Designing an antibody Fv against a helix-turn-helix regulator

The target was a helix-turn-helix transcriptional regulator from Paenibacillaceae, or possibly one domain of it: MLSKLRQLRLQKGISQTYISKRLGFKHPSGYANIEMGRNRLSFEDAVIVADILGVEVSELQEDKVFFEQKLHVESKTSA

The starting heavy and light variable domains, each numbered sequentially, were: VH: QVQLVQSGAEVKKPGASVKVSCKASGYTFTGDLIHWVRQAPGQGLEWMGYILPGQGFSKYNEKFRGKATMTSDTSASTAYMELSSLRSDDTAVYYCARADQLELIFDYWGQGTTVTVSS VL: DIVMTQSPSTLSASVGDRVTITCKASQDIFWSLAWYQQKPGKAPKLLISDADNLESGVPSRFSGSGSGTEFTLTISSLQPDDFATYFCQQASITPNTFGQGTKLEIK

Predicted complex (target, then binder):
Amino acid sequence: MLSKLRQLRLQKGISQTYISKRLGFKHPSGYANIEMGRNRLSFEDAVIVADILGVEVSELQEDKVFFEQKLHVESKTSA
Amino acid sequence: QVQLVQSGAEVKKPGASVKVSCKASGYTFTGDLIHWVRQAPGQGLEWMGYILPGQGFSKYNEKFRGKATMTSDTSASTAYMELSSLRSDDTAVYYCARADQLELIFDYWGQGTTVTVSS
Amino acid sequence: DIVMTQSPSTLSASVGDRVTITCKASQDIFWSLAWYQQKPGKAPKLLISDADNLESGVPSRFSGSGSGTEFTLTISSLQPDDFATYFCQQASITPNTFGQGTKLEIK
Repeated sequence: MLSKLRQLRLQKGISQTYISKRLGFKHPSGYANIEMGRNRLSFEDAVIVADILGVEVSELQEDKVFFEQKLHVESKTSA
Repeated sequence: QVQLVQSGAEVKKPGASVKVSCKASGYTFTGDLIHWVRQAPGQGLEWMGYILPGQGFSKYNEKFRGKATMTSDTSASTAYMELSSLRSDDTAVYYCARADQLELIFDYWGQGTTVTVSS
Repeated sequence: DIVMTQSPSTLSASVGDRVTITCKASQDIFWSLAWYQQKPGKAPKLLISDADNLESGVPSRFSGSGSGTEFTLTISSLQPDDFATYFCQQASITPNTFGQGTKLEIK
């Protein structure tokens, strides 16, 4: 399934390597791991990514990329 | 082993169209972008666009919007590029290339398809 | 569009020489640069990704360096098999753009 984040990036024609560098990763795979769901995107980084992609941060919320705060609220009783 | 095998050379008259095929093997066809790159005689390389097979998702170099149409057939693991309304300056070698996970660097290339447009 | 400018356009060298080809980008592309080798009648072959990452199977005499807007490809000891045209390509944003190429001629 193509994630919303990947779709937005591919529509802009922007490499994962470019975003990795803009987020301060030492390695090109840093952002790639976020798109694969292996790592989470902090809200601070989500603001940077949204700016790069020319979208509002809210447009990224349909992806698991940075739902941690909302998921913690919704799942606060499961621990 | 990753392979991209393209269809054979084509000779066309101006105004015709051509559809170049690129059959992929050795990897998950729908997982990676397929790019198209052309090289006119004696010229450098020029990016035409990419497609993500199976998703209907594509991005074109604006220079080729309306000229090129990229499609794919996932059941045949084959990408296609159709060029319409051919002119003599469309004469070139056309390559398909796979982009890796980082998406804009081409780690495997097809052998190229020569398209010649002449009267 | 990001313009990639290679120099020199043609380079003549002898077997064993150290050869350097440069590539300049019209704007910051960080490390998003690839180097390709193309022999007559053949498709390009990827040598180096991400400015300095040597691809599997590429001889260790090839190396890449640079970041930002200036990049180099170096062949430390030129071999007869290295006769080819070399292209840089920015991989930061679309449209992907290539340098005009450097033809390496071996004396």

All structures and binding outcomes described here were predicted by computation, not measured in an assay.

The first mutant changed S to L at position 92 of the light chain, in CDR-L3, where the backbone hydrogen-bonded to target S15. This was predicted to boost binding, and the mutant replaced the starting design as the reference for comparison. Leucine kept the backbone bonds and also rested against target T17 and Y18, probably burying nonpolar surface that serine could not reach.

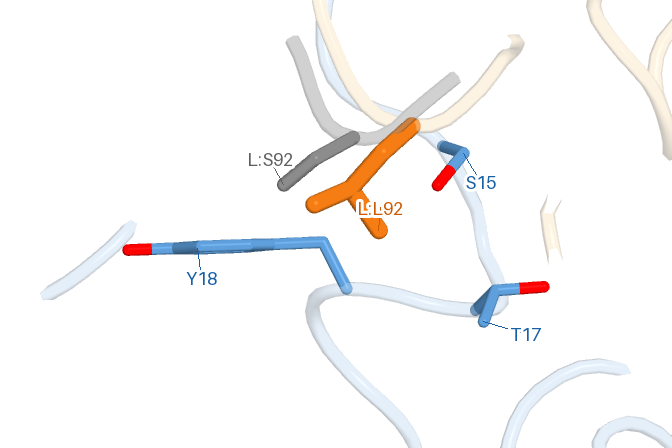
Light S to L at position 92 is shown near target S15, T17 and Y18, with the old side chain gray, the new one orange and target residues blue. Dashes in these pictures mark polar contacts in a single prediction; the text goes by what most predictions agree on, which may be fewer bonds.

Next came I to M at light position 93, which touched target I14. Predicted binding was essentially unchanged, so isoleucine stayed. Methionine reached both I14 and Y18 of the target, but the cost of ordering its flexible side chain may have offset the added contact.

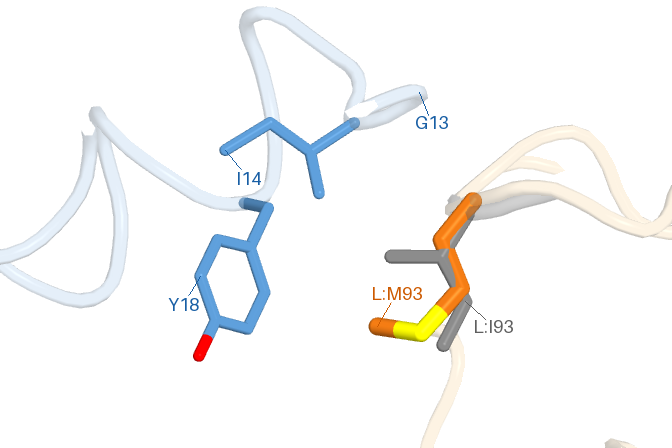
Light I to M at position 93 is shown with target G13, I14 and Y18.

In CDR-L1, light F30 lay against target K21. Changing F to I at position 30 left predicted binding about level and was not adopted. Isoleucine touched target T17 and K21, while light W31 lost its contact with K21, suggesting an even exchange of nonpolar packing.

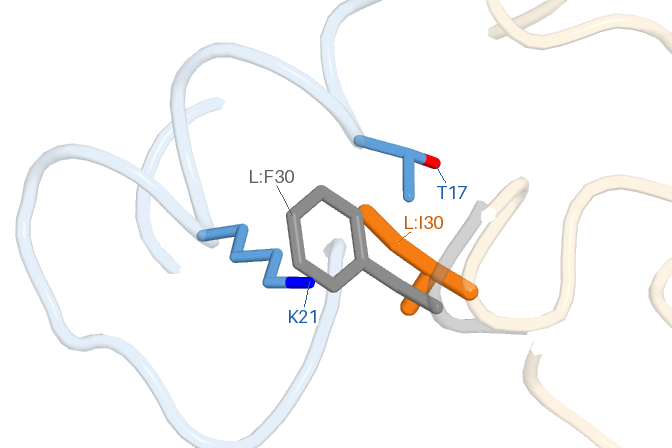
Light F to I at position 30 appears beside target T17 and K21.

The fourth mutant combined Y to R at position 50 and F to L at position 57, both in heavy CDR-H2, with F to Y at light position 30. Heavy Y50 had covered target L10 and hydrogen-bonded to its backbone, heavy F57 had touched target Q7 and Q11, and light F30 had met target K21. The combination was predicted to diminish binding and was discarded. Those contacts all persisted, and heavy L57 added one with target L10, so they did not explain the decline.

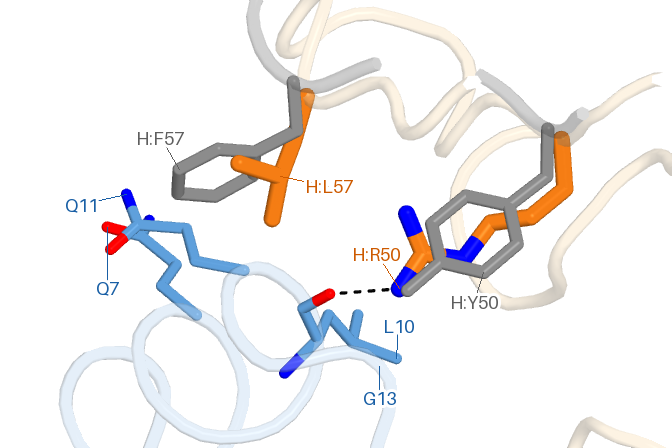
Heavy Y to R at position 50 and F to L at position 57 are shown with target Q7, L10, Q11 and G13.

Three heavy-chain changes followed together: G to Y at position 31 in CDR-H1, Y to L at position 50, and Q to T at position 55 in CDR-H2. G31 had hydrogen-bonded through its backbone to target R6, Y50 to the backbone of target L10, and Q55 to target Q7. Predicted binding diminished, and the reference stood. The R6 bond survived, but heavy L50 made no lasting contact and heavy T55 only grazed target L2. The lost hydrogen bonds and packing were plausible causes, though no single change could be blamed.

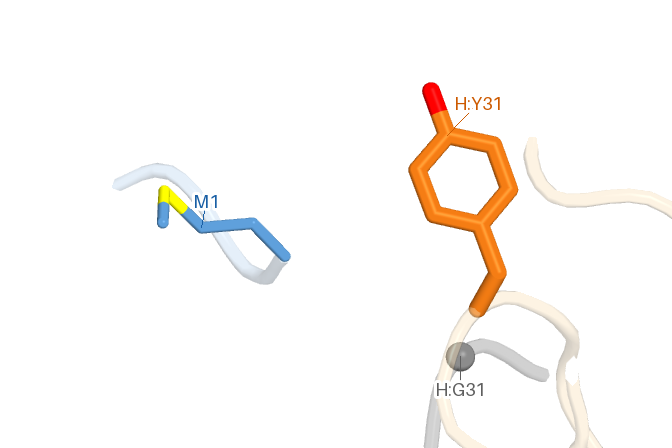
Heavy G to Y at position 31 is drawn with target M1.

The sixth mutant changed D to E at heavy position 32, a CDR-H1 residue that just brushed target R6. It made little difference to predicted binding and was set aside. Glutamate found no steady partner, so lengthening the acid had not produced a salt bridge.

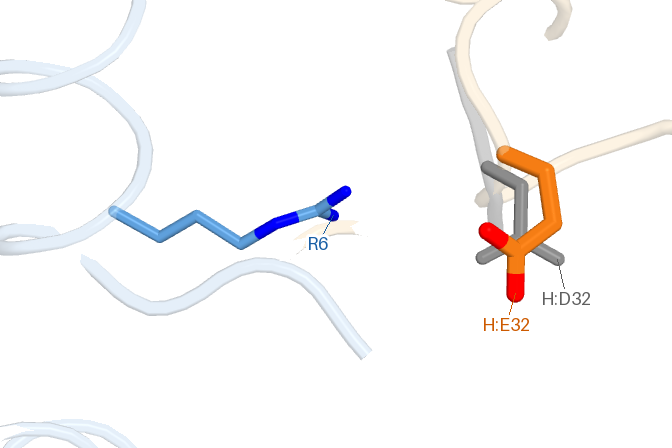
Heavy D to E at position 32 is shown with target R6.

Another mutant changed F to Q at light position 30, replacing the ring beside target K21. It was predicted to diminish binding, so phenylalanine remained. Glutamine still touched K21, although light W31 lost a contact with target H27. Since isoleucine had been tolerated, this position seemed to prefer nonpolar surface against the lysine's hydrocarbon stem.

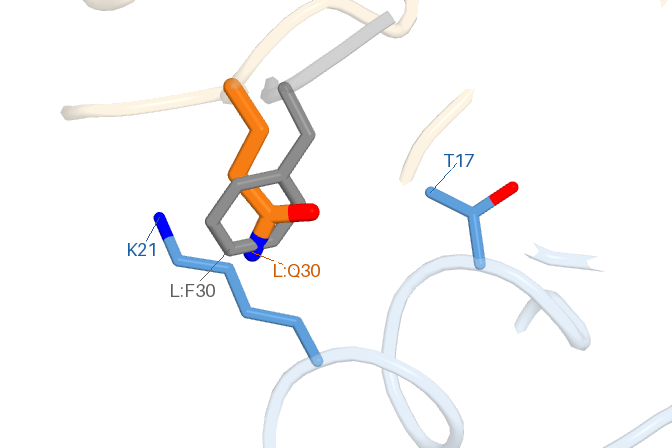
Light F to Q at position 30 appears with target T17 and K21.

In CDR-H3, heavy L104 only skimmed target G13 and S15. Changing L to F at position 104 was predicted to boost binding, and this mutant became the reference. The ring settled against target L10, G13, I14 and S15. It probably filled space where the target helix gave way to a loop, whose glycine left the backbone accessible to a flat side chain.

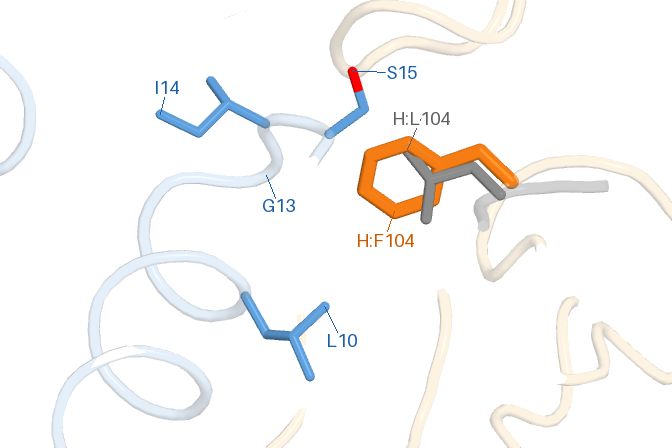
Heavy L to F at position 104 is shown with target L10, G13, I14 and S15.

The ninth mutant paired F to T at heavy position 104 with T to H at light position 94 in CDR-L3. The phenylalanine had covered the patch just described, while light T94 had touched target G13 and hydrogen-bonded to its backbone. Predicted binding diminished sharply, and both changes were dropped. Heavy T104 scarcely reached target S15 and T17, light H94 touched G13 without hydrogen bonds, and light L92 lost its bond to the S15 backbone. Together the changes apparently disrupted both packing and backbone pairing along the target loop.

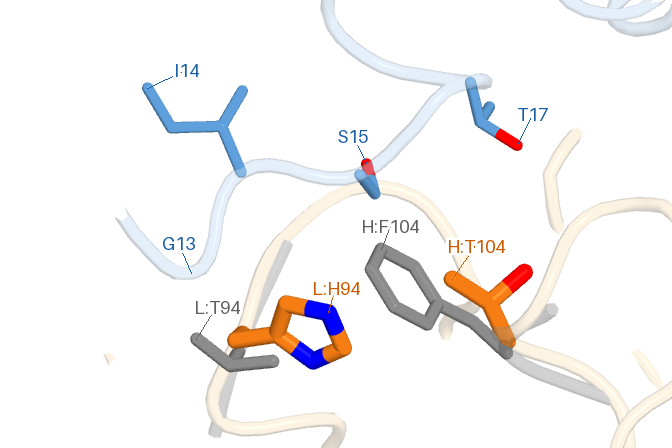
Heavy F to T at position 104 and light T to H at position 94 are shown with target G13, I14, S15 and T17, with the old binder overlaid on the new pose.

The tenth mutant changed F to W at heavy position 104, enlarging the ring that spanned target L10 and the loop. This was predicted to diminish binding and was not kept. Tryptophan retained the loop contacts but lost L10, suggesting that fit mattered more than bulk.

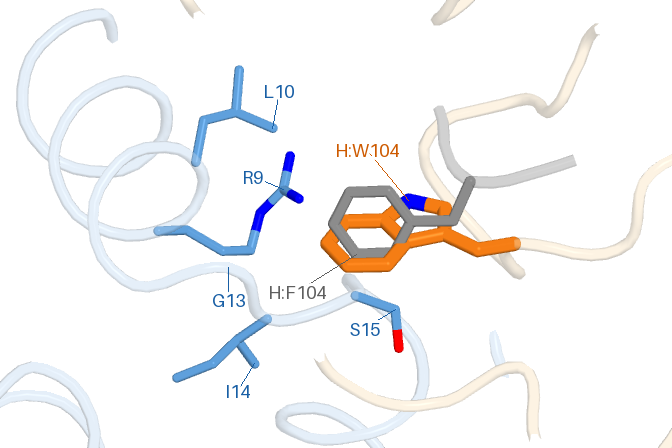
Heavy F to W at position 104 is drawn with target R9, L10, G13, I14 and S15.

Next, Y to H at heavy position 50 replaced the tyrosine that held target L10 through packing and a hydrogen bond. Computed binding diminished, so tyrosine stayed. Histidine made only glancing contact with L10 and was probably too short to reach its backbone.

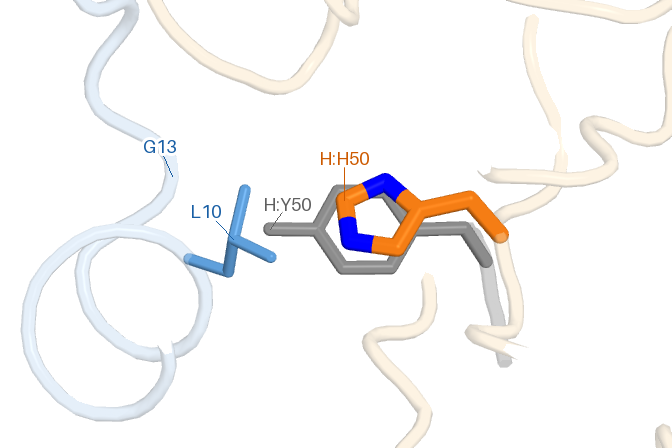
Heavy Y to H at position 50 appears with target L10 and G13.

Heavy E103, in CDR-H3, formed salt bridges with target R6 and R9. With a change of E to D at position 103, predicted binding held steady, and the reference was retained. Aspartate kept both bridges and touched target L10, but lay near the negative charge of target E35. Either acid appeared able to serve the arginines.

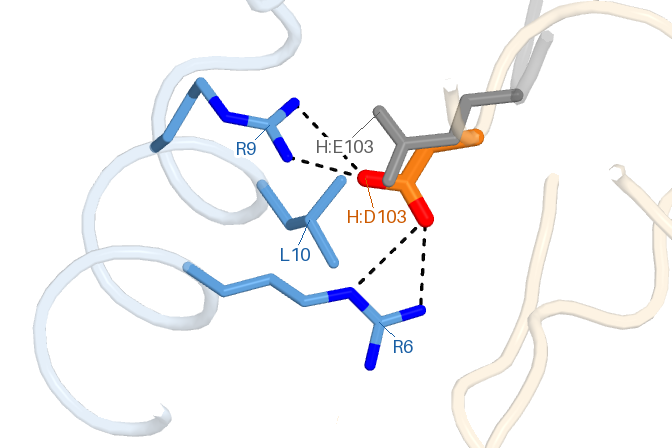
Heavy E to D at position 103 is shown with target R6, R9 and L10.

The thirteenth mutant changed F to Y at position 30 and W to E at position 31 in light CDR-L1. Both old rings had touched target K21, and the tryptophan had also met target T17 and P28. The pair was predicted to boost binding and entered the reference. Light Y30 stayed against K21 and light E31 formed a salt bridge with it, while heavy K59 lost a hydrogen bond to target Q11. A ring beside the lysine and an acid at its charged tip probably complemented it well, although neither change was tested alone.

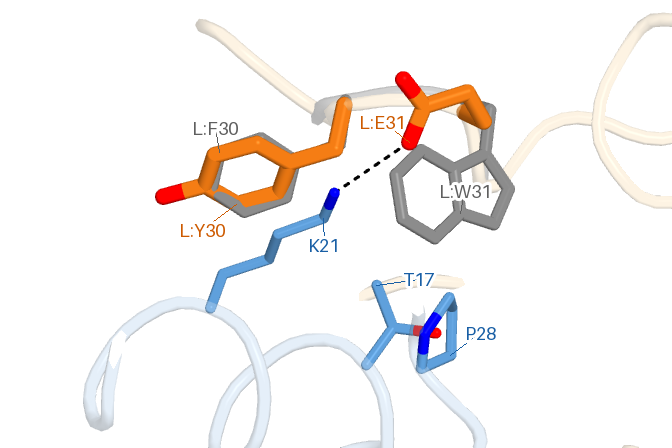
Light F to Y at position 30 and W to E at position 31 appear with target T17, K21 and P28.

Then K to F at heavy position 59, in CDR-H2, was combined with E to Y at light position 31. The lysine had touched target G13, and the glutamate had paired with target K21. These changes were predicted to diminish binding, and neither was kept. Heavy F59 spread over target Q11, K12 and G13, but light Y31 had no stable contact. Losing the salt bridge may have outweighed the added packing.

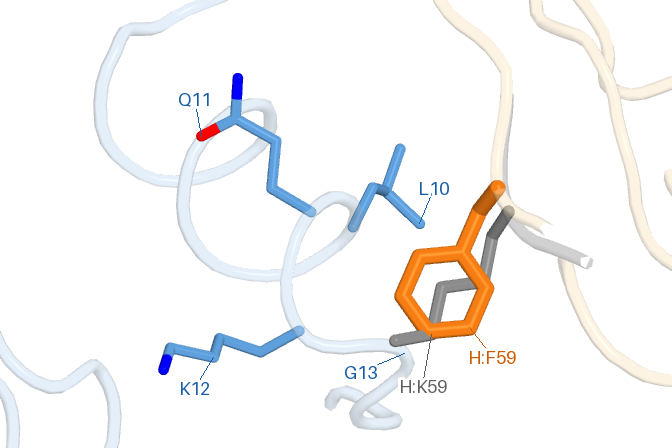
Heavy K to F at position 59 is drawn with target L10, Q11, K12 and G13.

The fifteenth mutant changed Q to V at heavy position 55, F to L at heavy position 57, and N to L at light position 96 in CDR-L3. In the reference, heavy Q55 touched target L2, heavy F57 touched target L10 and Q11, and light N96 had no regular target contact. A boost in predicted binding made this the new reference. Heavy V55 met target Q7, heavy L57 lay along Q7, L10 and Q11, and light L96 still lacked a steady target partner. Compact aliphatic groups may have fitted the helix better, but an indirect effect of light L96 could not be excluded.

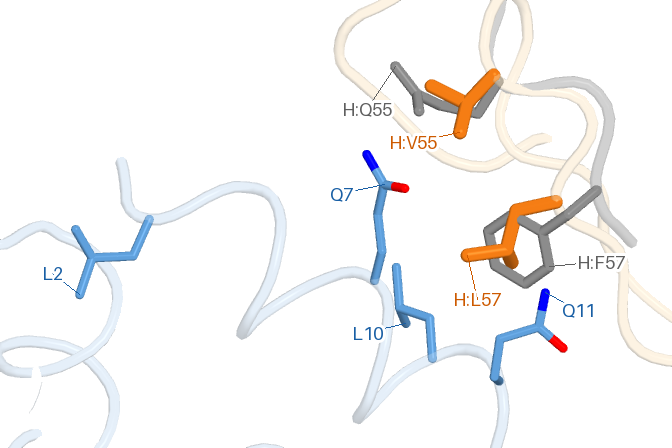
Heavy Q to V at position 55 and F to L at position 57 are shown with target L2, Q7, L10 and Q11.

The sixteenth mutant changed G to E at position 31 and E to D at position 103 of the heavy chain. The glycine backbone had hydrogen-bonded to target R6, and the glutamate had paired with target R6 and R9. Predicted binding hardly moved, and the reference stood. These interactions persisted and heavy D103 touched target L10, but heavy E31 formed no salt bridge, perhaps explaining why the extra charge brought no gain.

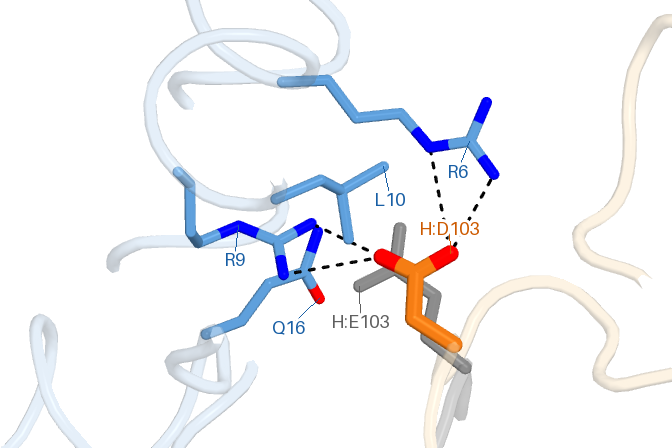
Heavy E to D at position 103 appears with target R6, R9, L10 and Q16.

The best design was therefore the fifteenth mutant, predicted to bind far better than the start through a confidently modelled interface. It carried heavy V55, L57 and F104 with light Y30, E31, L92 and L96: VH: QVQLVQSGAEVKKPGASVKVSCKASGYTFTGDLIHWVRQAPGQGLEWMGYILPGVGLSKYNEKFRGKATMTSDTSASTAYMELSSLRSDDTAVYYCARADQLEFIFDYWGQGTTVTVSS VL: DIVMTQSPSTLSASVGDRVTITCKASQDIYESLAWYQQKPGKAPKLLISDADNLESGVPSRFSGSGSGTEFTLTISSLQPDDFATYFCQQALITPLTFGQGTKLEIK

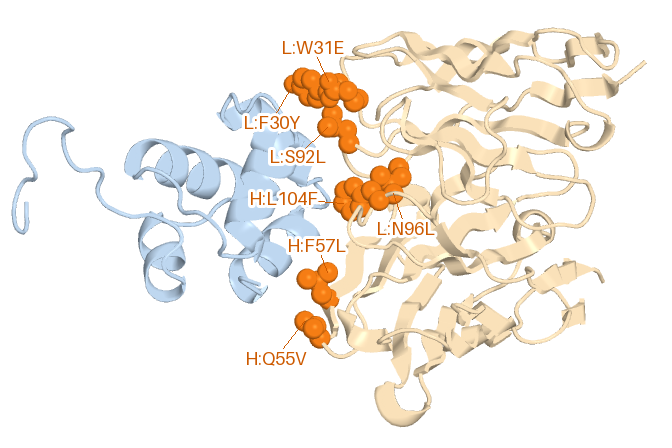
The final complex is shown with the target pale blue, the binder pale orange and side chains that differ from the start as orange spheres.

Overall, the predictions favored a binder that covered target L10 and paired with the target backbone from G13 to S15. Tyrosine at heavy 50 and phenylalanine at heavy 104 suited this center, flanked by aliphatic residues at heavy 33, 55 and 57. Light L92 and T94 supplied hydrogen bonds to the loop, while light L92 and I93 added nonpolar contact around target Y18. Acids at heavy 103 and light 31 matched target R6, R9 and K21, with a largely nonpolar side chain at light 30. The predictions argued against histidine at heavy 50, tryptophan at heavy 104 and glutamine at light 30, against a combination that sacrificed the K21 salt bridge, and most strongly against losing the loop's packing and backbone hydrogen bonds together.